Antibody side chains at a helical site on an IS200/IS605 transposase

This site mixes leucines and aromatic rings with arginines, glutamines and a lysine, mostly on helices. An antibody must cover the greasy side chains without depriving their polar neighbours of hydrogen bonds or countercharges. The target is a bacterial IS200/IS605 family transposase, possibly just one domain of it. Every structure and binding outcome here comes from prediction, and none has been measured.

Target sequence: MPHTYSNLLTHIVFSTKERRHLLTKEINSELYAYLGGLVKELNGKPVSINGVSDHVHMLIILPPTVNISDAMRFVKTNSSKWVSKRFGVPFAWQTGYGAFSVSRSQADTVAVYIERQEQQHQRFDFRNEFLLLLRKYEVEFDERFLWT

Starting antibody variable domains: VH: QVQLVQSGAEVKKPGSSVKVSCKASGGTLSNSFVSWVRQAPGQGLEWMGWIIPKYRVENYAQKFQGRVIITADESSNTAYMELNSLKSEDTAVYYCAKSKNFDEDDTFSIGDLYFLIWGQGTMVTVSS VL: DIVLTQTPLSLPVSLGDQASISCRSSQSLLDGDGDNELHWYLQKPGQSPKLLIYKASNRDSGVPDRFSGSGSGTDFTLKISRVEAEDLGVYFCSQDYGTKPITFGAGTKLELK

Modelled complex:
């Protein structure tokens, strides 16, 4: 509908294949801008994108015409190809992602958290961070399948 | 205000297990780090691991990985530490300690690990 | 693991003396927020440890202002401006930097001459 009004703010988290530390500071210095560009190609808005060597956080707004699964397939496929080609390295994302709805009142808090990823991963590894998110947002999961 | 009360002293044989409890009053354990720290007689302090009870996220010192199990029961406001395959060098006072509680409105205010409140300690003696 | 080296291991004092205890870390404890993740605890005889100073220089609630912490990176100091009888016991530094195992210094026993 040309007159749909929405603000679908989503915190997205995804990791490198097997949580390997593949994302160097050199790669990450260009990667976040590239991911932001891919979100814009979907007519979305990148609010905050950051990460560390083994995973990425995005806070984005998607238009109501783009579902999360299609968006993430587009973003992960194109960014994986781009990293491999741009830096000449083997690279893959882990299958899957976390996606968590964010209220407007929490947006700044989540954006600050994403911007502070280096500090956050000085305290928690990604496994514990992701479990925290799943439990905080009451997402049902089977731990046996979480990392496969 | 917040008080941690631990279970009583135990005498154990080598190869057995011990489970120490740590019950909080005057506040909740749920949204804090709860750590276990031990002190052998006449020795310093040794961190064993922590749990965040609300999220059931845990971390163990490598030395104890595979022998220690840290759990919590939110309904009873109690944390537990179980140490298996006891040896004589496990003779120590075992402390629980908690961090300050996290901001309930902020998923990501989880940061302070330092030990704000300590239990009274539980002596565990392992004798052959 | 991050090693904390405390000096001295024993510190005999008279009441009213100034006391100074050093803690040296095997690596920097300064995090990305500018916080030093180094803390001080006092264990009085027969008691469990109690927090004195967190993040190098912040006194816990109810800790007298005769206690002060200072330092950054790898070198930290706890000072007591005027030792009182209630200050006697063993002082431990501790670090919780990043995801590394939490470690303690060996302790400094503050005792009467």
């Amino acid at each position: 509908m040309p007159h749909t009004y929405s603000n679908l703010l989503t915190h997205i988290v995804f990791s490198t294949k097997e949580r390997r530390h593949l994302l160097t500071k050199e790669i990450n210095s260009e990667l976040y801008a590239y991911l932001g560009g891919l979100v814009k190609e979907l007519n979305g808005k990148p609010v905050s994108i950051n990460g560390v060597s083994d995973h990425v956080h995005m806070l984005i707004i998607l238009p109501p015409t783009v579902n999360i699964s299609d968006a993430m397939r587009f973003v992960k496929t194109n960014s994986s190809k781009w990293v491999s080609k741009r830096f000449g390295v083997p690279f893959a994302w882990q299958t899957g992602y976390g996606a968590f709805s964010v209220s407007r009142s929490q947006a700044d808090t989540v954006a600050v958290y994403i911007e502070r990823q280096e500090q956050q991963h000085q305290r928690f590894d990604f496994r514990n961070e992701f479990l925290l998110l799943l439990r905080k947002y009451e997402v049902e999961f089977d731990e046996r399948f979480l990392w496969t | 205000q917040v008080q941690l009360v631990q279970s009583g002293a135990e005498v154990k044989k080598p190869g057995s297990s011990v489970k120490v409890s740590c019950k909080a009053s005057g506040g909740t354990l749920s949204n804090s780090f709860v750590s276990w720290v031990r002190q052998a007689p006449g020795q310093g302090l040794e961190w064993m691991g922590w749990i965040i009870p609300k999220y059931r996220v845990e971390n163990y010192a490598q030395k104890f990985q595979g022998r220690v199990i840290i759990t919590a029961d939110e309904s009873s406001n109690t944390a537990y530490m179980e140490l298996n395959s006891l040896k004589s060098e496990d003779t120590a006072v075992y402390y629980c300690a908690k961090s300050k509680n996290f901001d309930e409105d902020d998923t990501f205010s989880i940061g302070d690990l330092y030990f704000l409140i300590w239990g009274q300690g539980t002596m565990v003696t392992v004798s052959s | 693991d991050i090693v904390l080296t405390q000096t001295p291991l024993s510190l005999p004092v008279s009441l009213g003396d100034q006391a100074s205890i050093s803690c040296r870390s095997s690596q920097s404890l300064l995090d990305g927020d500018g916080d030093n993740e180094l803390h001080w605890y006092l264990q009085k005889p027969g008691q469990s440890p109690k927090l004195l100073i967190y993040k190098a220089s912040n006194r816990d609630s109810g800790v007298p202002d005769r206690f002060s912490g200072s330092g950054s990176g790898t070198d930290f100091t706890l000072k007591i401006s005027r030792v009182e009888a209630e200050d006697l016991g063993v002082y431990f530094c501790s670090q919780d930097y990043g995801t590394k195992p939490i470690t303690f210094g060996a302790g400094t026993k503050l005792e009467l001459k």

Numbering runs sequentially along each chain. Antibody residues are labelled heavy-chain or light-chain, and unlabelled residues are the target's. Each variant is built on, and compared with, the template, meaning the best design so far.

At the start, the heavy-chain loops CDR-H1, H2 and H3 cover a largely hydrophobic surface that includes the target's Tyr113, Phe124, Leu132 and Leu133. The light-chain loops CDR-L1 and L3 meet a more polar stretch from Arg116 to Arg123.

1. Light-chain Thr99Tyr, in CDR-L3, is predicted to weaken binding greatly. The threonine lies against the target's Arg123 and Phe124, and its backbone hydrogen-bonds to that of Gln122. With tyrosine, no reliable complex emerges. The larger ring may disturb the loop in this setting, but there are no new contacts to check that against. The template stays.

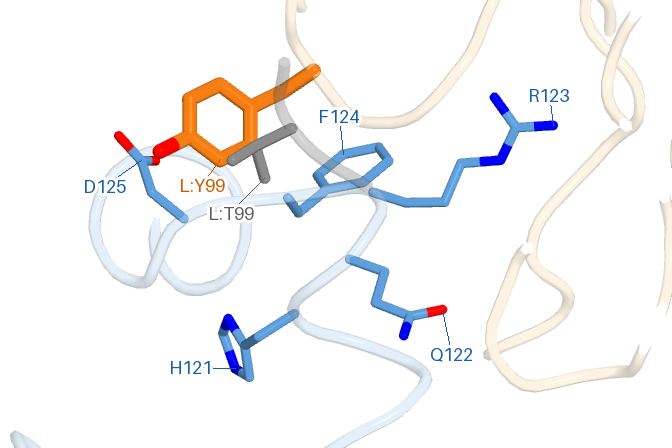
Light-chain Thr99Tyr beside the target's Gln122, Arg123 and Phe124, with the old side chain gray, the new one orange and target residues blue. These views use one predicted model apiece and draw its polar contacts as dashes; the discussion ignores those that don't recur across predictions.

2. Heavy-chain Asp105Ser, Asp106Glu and Phe108Leu in CDR-H3, with light-chain Tyr97Leu in CDR-L3, are predicted to weaken binding. In the template, heavy-chain Phe108 nestles among His11, Val110, Tyr113 and Leu133, and heavy-chain Asp105 has a backbone hydrogen bond with Gln106. The other swapped residues only graze the target. The variant's placement is uncertain. Leucine may fill the ring's space poorly, though any of the swaps could be responsible, and none is kept.

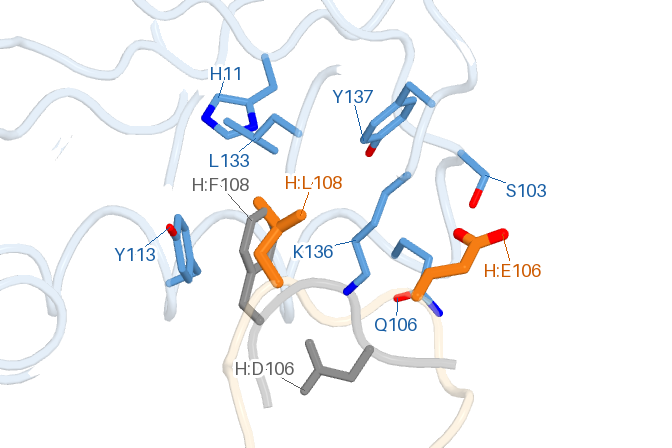
Heavy-chain Phe108Leu and Asp106Glu near the target's His11, Tyr113, Leu133 and Lys136.

3. Pairing light-chain Gly32Ser in CDR-L1 with light-chain Thr99Tyr is predicted to weaken binding sharply. The glycine has a backbone hydrogen bond with Gln119, close to where the threonine meets Gln122. Again the model settles on no trustworthy arrangement. Adding serine does not rescue the tyrosine on this template, which remains in place.

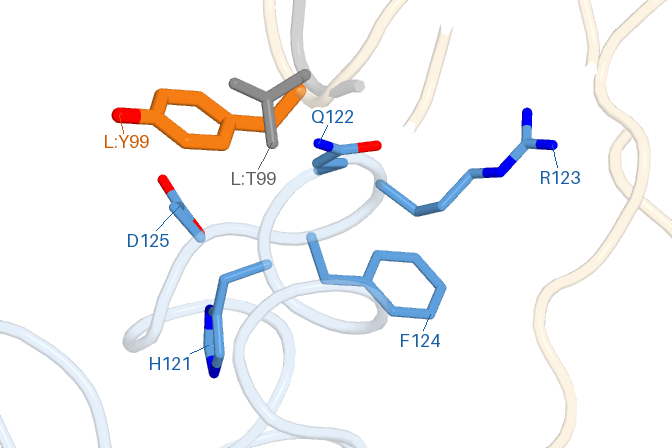
Light-chain Thr99Tyr with the target's His121 through Asp125.

4. Heavy-chain Thr107Phe in CDR-H3, with light-chain Lys100Gln in CDR-L3, is predicted to strengthen binding. The threonine rests against Lys136 alone, while phenylalanine also reaches Tyr137 and gains a backbone hydrogen bond with Lys136. Neighbouring heavy-chain Phe108 now touches Thr109 as well. A flat ring plausibly suits both the lysine's hydrocarbon stem and the tyrosine. Light-chain position 100 makes no lasting contact either way, but removing a positive charge could also help against this basic site. Both swaps enter the template.

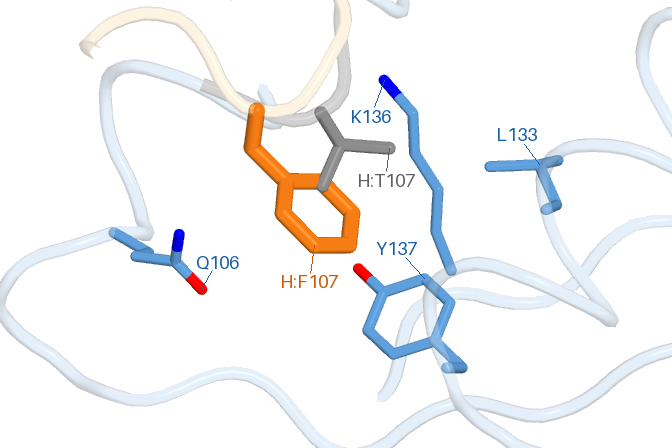
Heavy-chain Thr107Phe beside the target's Leu133, Lys136 and Tyr137.

5. Heavy-chain Phe107Pro and light-chain Glu37Leu, in CDR-L1, are together predicted to weaken binding. Proline keeps the backbone hydrogen bond with Lys136 but gives up the ring's packing against Lys136 and Tyr137. Heavy-chain Phe108 also loses Thr109, and heavy-chain Ile110 loses Leu132. Leucine replaces the glutamate's salt bridge to Arg123 with nonpolar contact. Looser CDR-H3 packing is a plausible cause, though the swaps are not separated. The template is unchanged.

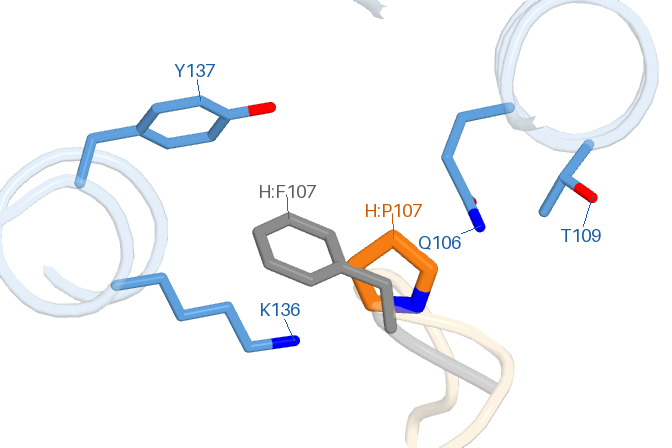
Heavy-chain Phe107Pro near the target's Lys136 and Tyr137.

6. Heavy-chain Arg56Ile and Asn59Gln in CDR-H2, plus heavy-chain Phe107Asn and Ile110Phe in CDR-H3, are predicted to weaken binding greatly. Some changes look helpful. Isoleucine removes a positive charge near Arg135 and makes a backbone hydrogen bond with it, while the new phenylalanine adds Tyr113 and Gln120 to its position's contacts with Phe124 and Leu132. However, the new asparagine misses Tyr137, the glutamine loses a faint touch on Asn128, and heavy-chain Phe108 leaves Thr109. Added contacts need not mean a better fit, and the variant is dropped.

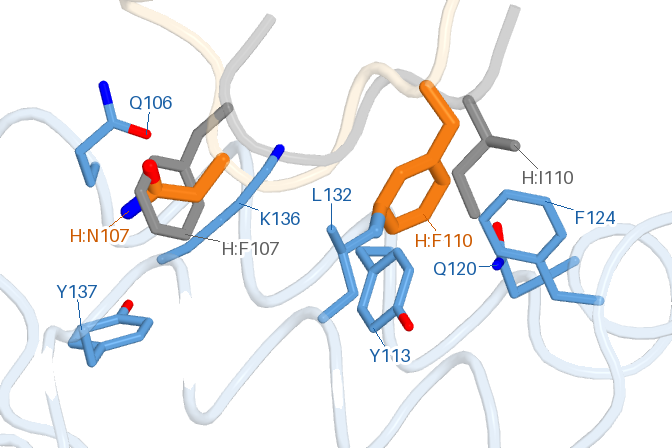
Heavy-chain Ile110Phe and Phe107Asn among the target's Tyr113, Phe124, Leu132, Lys136 and Tyr137.

7. Light-chain Tyr97Phe is predicted to leave binding about the same. Neither ring keeps steady contact with the target, so the hydroxyl that this swap removes probably contributes little here. The template retains tyrosine.

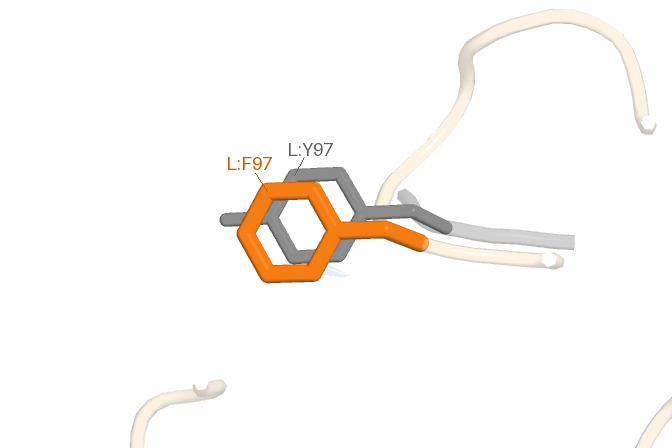
Light-chain Tyr97Phe, with no target residue close enough to draw.

8. Heavy-chain Phe33Tyr in CDR-H1 and Phe108Trp, with light-chain Asp31Glu in CDR-L1 and Gly98Tyr in CDR-L3, are predicted to weaken binding severely. In the template, heavy-chain Phe33 lies against Phe124, heavy-chain Phe108 sits among Tyr113, Leu133 and their neighbours, and both light-chain residues skim Gln122 and Arg123. Every swap adds bulk, so crowding is possible, but the complex is too uncertain to show where. None is carried forward.

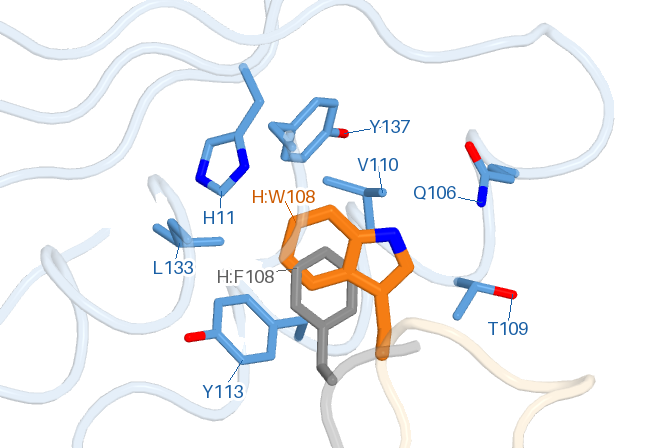
Heavy-chain Phe108Trp among the target's His11, Val110, Tyr113 and Leu133.

9. With heavy-chain Tyr55Trp in CDR-H2 and light-chain Gly32Leu, Gly98Tyr and Thr99Asp, binding is predicted to weaken. Tryptophan holds the tyrosine's contacts with Leu132 and Arg135 but loses Lys136. Leucine trades the glycine's backbone hydrogen bond, which in this template goes to Gln122, for packing against Glu118, Gln119 and Gln122. The new tyrosine leans on Gln122 too. Aspartate makes a backbone-to-backbone bond with Gln122 but gives up the threonine's packing along Arg123, Phe124 and Asp125, and heavy-chain Phe108 loses His11. A short, charged side chain may be a poor cover for Phe124, although its share of the loss is unknown. The template holds.

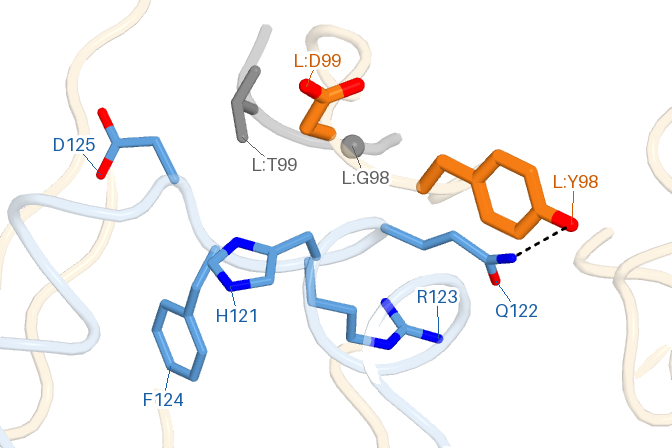
Light-chain Thr99Asp and Gly98Tyr along the target's Gln122, Arg123, Phe124 and Asp125.

10. Heavy-chain Tyr55Phe and Phe108Ile, combined with light-chain Asp31Trp and Asp33Asn in CDR-L1, are predicted to weaken binding. Isoleucine abandons the cluster around Tyr113 and Leu133 and merely brushes Arg116, while neutral asparagine loses the aspartate's salt bridge to Arg116. Heavy-chain Phe55 keeps its packing but not its backbone hydrogen bond with Arg135. Heavy-chain Phe107 loses Tyr137 and its bond with Lys136, and light-chain Gly32 its bond with Gln122. There are gains: the tryptophan meets Gln119 and Gln122, heavy-chain Ile52 reaches Phe124, and light-chain Asp96 bonds with Arg123. The antibody seems to shift into a poorer fit, and the swaps are discarded.

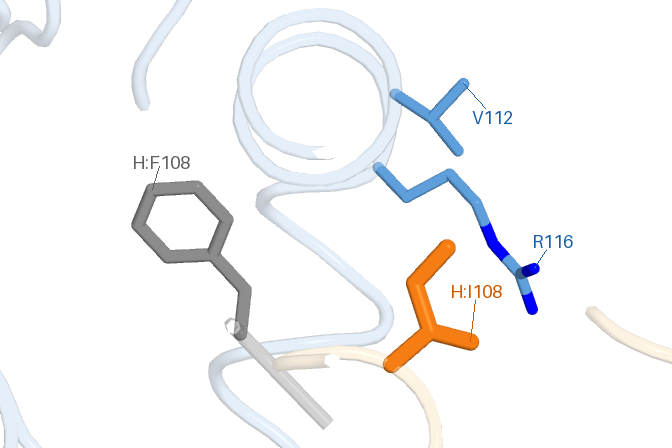
Heavy-chain Phe108Ile near the target's Val112 and Arg116, with the old antibody laid onto the new pose.

11. Heavy-chain Phe107Pro with light-chain Asp31Phe is predicted to weaken binding by a wide margin. The pair removes the ring that lies against Lys136 and Tyr137, along with a negative charge at the edge of Gln122 and Arg123. Proline also restricts the loop's backbone. Any of these could matter, but no dependable structure is available to decide, and the template stays.

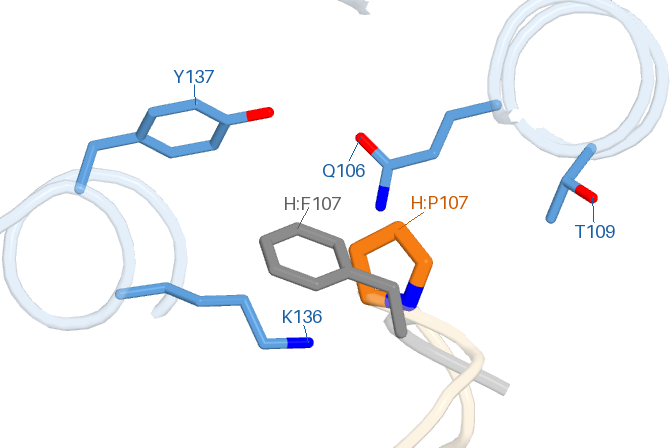
Heavy-chain Phe107Pro with the target's Thr109, Lys136 and Tyr137.

12. Heavy-chain Trp50Tyr and Arg56Tyr in CDR-H2, heavy-chain Asp106Ser and light-chain Thr99Trp are predicted to weaken binding greatly. In the template, heavy-chain Trp50 and light-chain Thr99 both touch Phe124, heavy-chain Arg56 sits near the like-charged Arg135, and heavy-chain Asp106 grazes Thr109. Reshaping both of these partners of Phe124 may spoil its fit, though the model cannot place the variant convincingly. Nothing is kept.

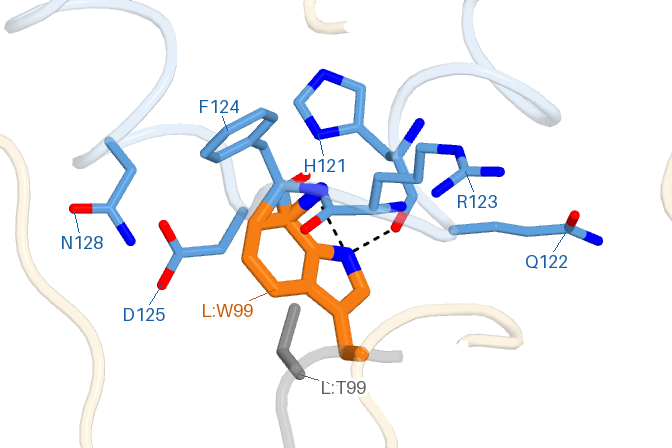
Light-chain Thr99Trp near the target's Arg123, Phe124, Asp125 and Asn128.

13. Light-chain Gly32Ser, Glu37Leu, Tyr97Phe and Thr99Tyr are together predicted to strengthen binding. Serine rests against Gln119 in place of the glycine's bond with Gln122. Leucine gives up the salt bridge to Arg123 and only skims it, and phenylalanine lightly touches Gln122. Tyrosine covers Arg123 and Phe124 without the threonine's contact with Asp125, while heavy-chain Phe108 loses His11. These contacts do not readily explain the gain. Each swap has already appeared in a variant that fared no better than its template, so their value apparently depends on one another or on the swaps from variant 4. All four join the template.

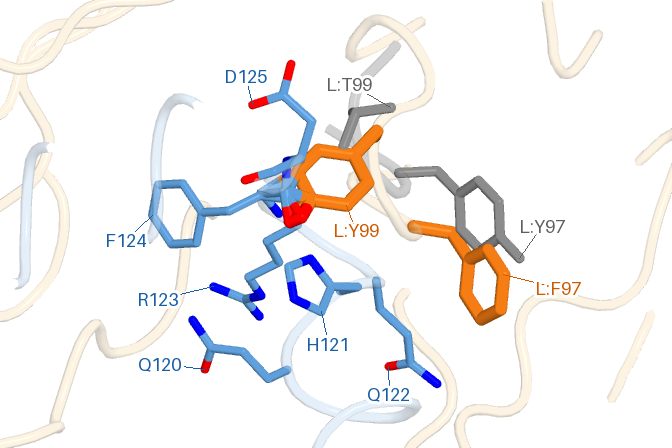
Light-chain Thr99Tyr and Tyr97Phe beside the target's Gln122, Arg123 and Phe124.

14. Heavy-chain Phe107Glu and light-chain Asp33Lys are predicted to weaken binding sharply. Glutamate keeps the backbone hydrogen bond with Lys136, but it loses the ring's packing against Lys136 and Tyr137 and forms no salt bridge in exchange. Lysine loses the aspartate's salt bridge to Arg116 and makes no steady contact, as might be expected of a positive charge facing an arginine. Both losses could contribute, and the template stands.

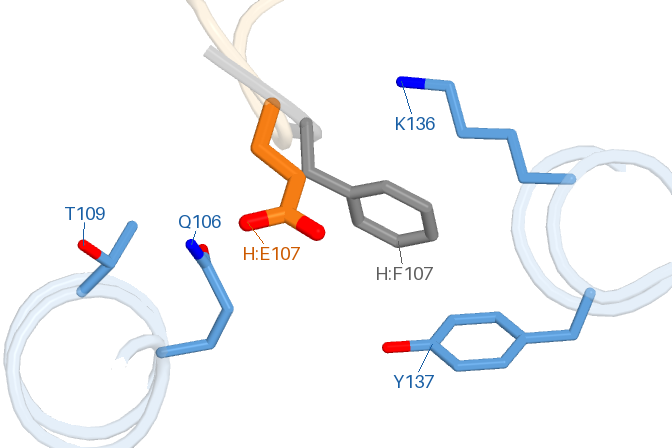
Heavy-chain Phe107Glu near the target's Lys136 and Tyr137.

15. Heavy-chain Asn101Asp, in CDR-H3, is predicted to weaken binding greatly. Neither side chain stays in touch with the target, yet heavy-chain Phe107 loses its backbone hydrogen bond with Lys136. The effect is presumably indirect: another negative charge in an already acidic loop may alter its shape. The asparagine stays.

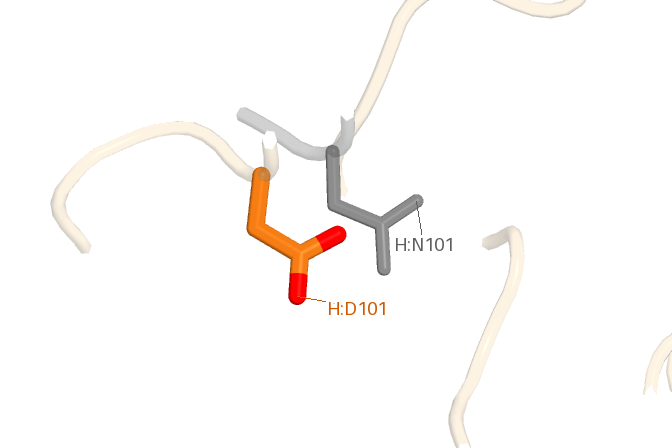
Heavy-chain Asn101Asp, with no target residue near enough to be shown.

16. Heavy-chain Phe115Leu, in CDR-H3, is predicted to strengthen binding. This position has no steady target contact before or after, but light-chain Asp31 gains a salt bridge to Arg123. The smaller side chain may let the loops or the two domains settle differently, although the contacts do not show how. The swap is kept.

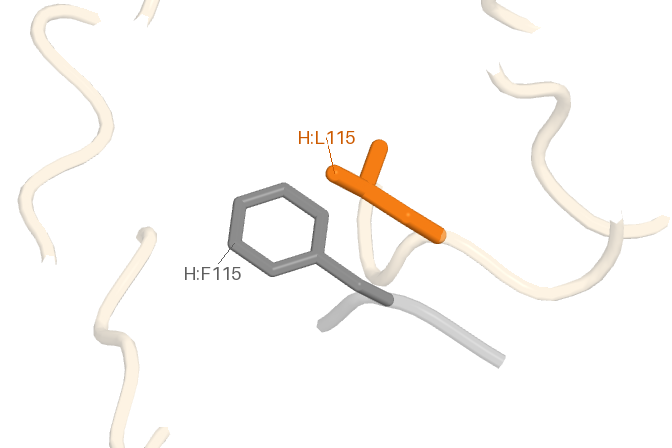
Heavy-chain Phe115Leu, with no target residue within drawing distance.

Variant 16 is the best design overall, with a confidently modelled interface and predicted binding far stronger than at the start. It carries heavy-chain Thr107Phe and Phe115Leu, and light-chain Gly32Ser, Glu37Leu, Tyr97Phe, Thr99Tyr and Lys100Gln.

Final antibody: VH: QVQLVQSGAEVKKPGSSVKVSCKASGGTLSNSFVSWVRQAPGQGLEWMGWIIPKYRVENYAQKFQGRVIITADESSNTAYMELNSLKSEDTAVYYCAKSKNFDEDDFFSIGDLYLLIWGQGTMVTVSS VL: DIVLTQTPLSLPVSLGDQASISCRSSQSLLDSDGDNLLHWYLQKPGQSPKLLIYKASNRDSGVPDRFSGSGSGTDFTLKISRVEAEDLGVYFCSQDFGYQPITFGAGTKLELK

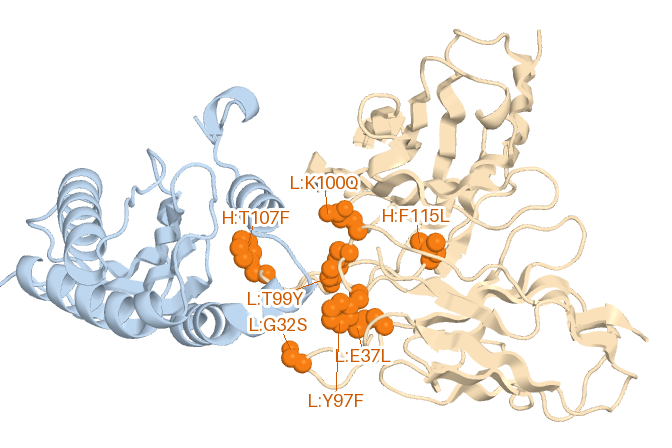
The whole final complex, with the target pale blue, the antibody pale orange and side chains that differ from the start as orange spheres.

On the heavy-chain side, the predictions favor rings and other nonpolar side chains. Heavy-chain Phe107 lies against Lys136 and Tyr137, and heavy-chain Phe108 against Thr109, Val110, Tyr113 and Leu133. Every variant replacing either ring fares worse, though always alongside other swaps. Heavy-chain Tyr55 spans Leu132, Arg135 and Lys136, while heavy-chain Ile52, Val57 and Ile110 cover Leu131, Leu132 and Phe124 between them.

On the light-chain side, the predictions favor acidic partners for the arginines: light-chain Asp33 for Arg116, and light-chain Asp31 and Asp96 for Arg123. Small, polar light-chain Ser32 hydrogen-bonds to Gln122. Light-chain Leu37, Phe97 and Tyr99 pack around Arg123, with the tyrosine also reaching Phe124, but these residues and the serine are favored only as a set.

The predictions argue against removing or reversing the charge facing Arg116, enlarging many side chains at once, or placing aspartate at heavy-chain position 101. They also favor leucine over phenylalanine at heavy-chain position 115, so residues that support the loops deserve attention even when they do not touch the target.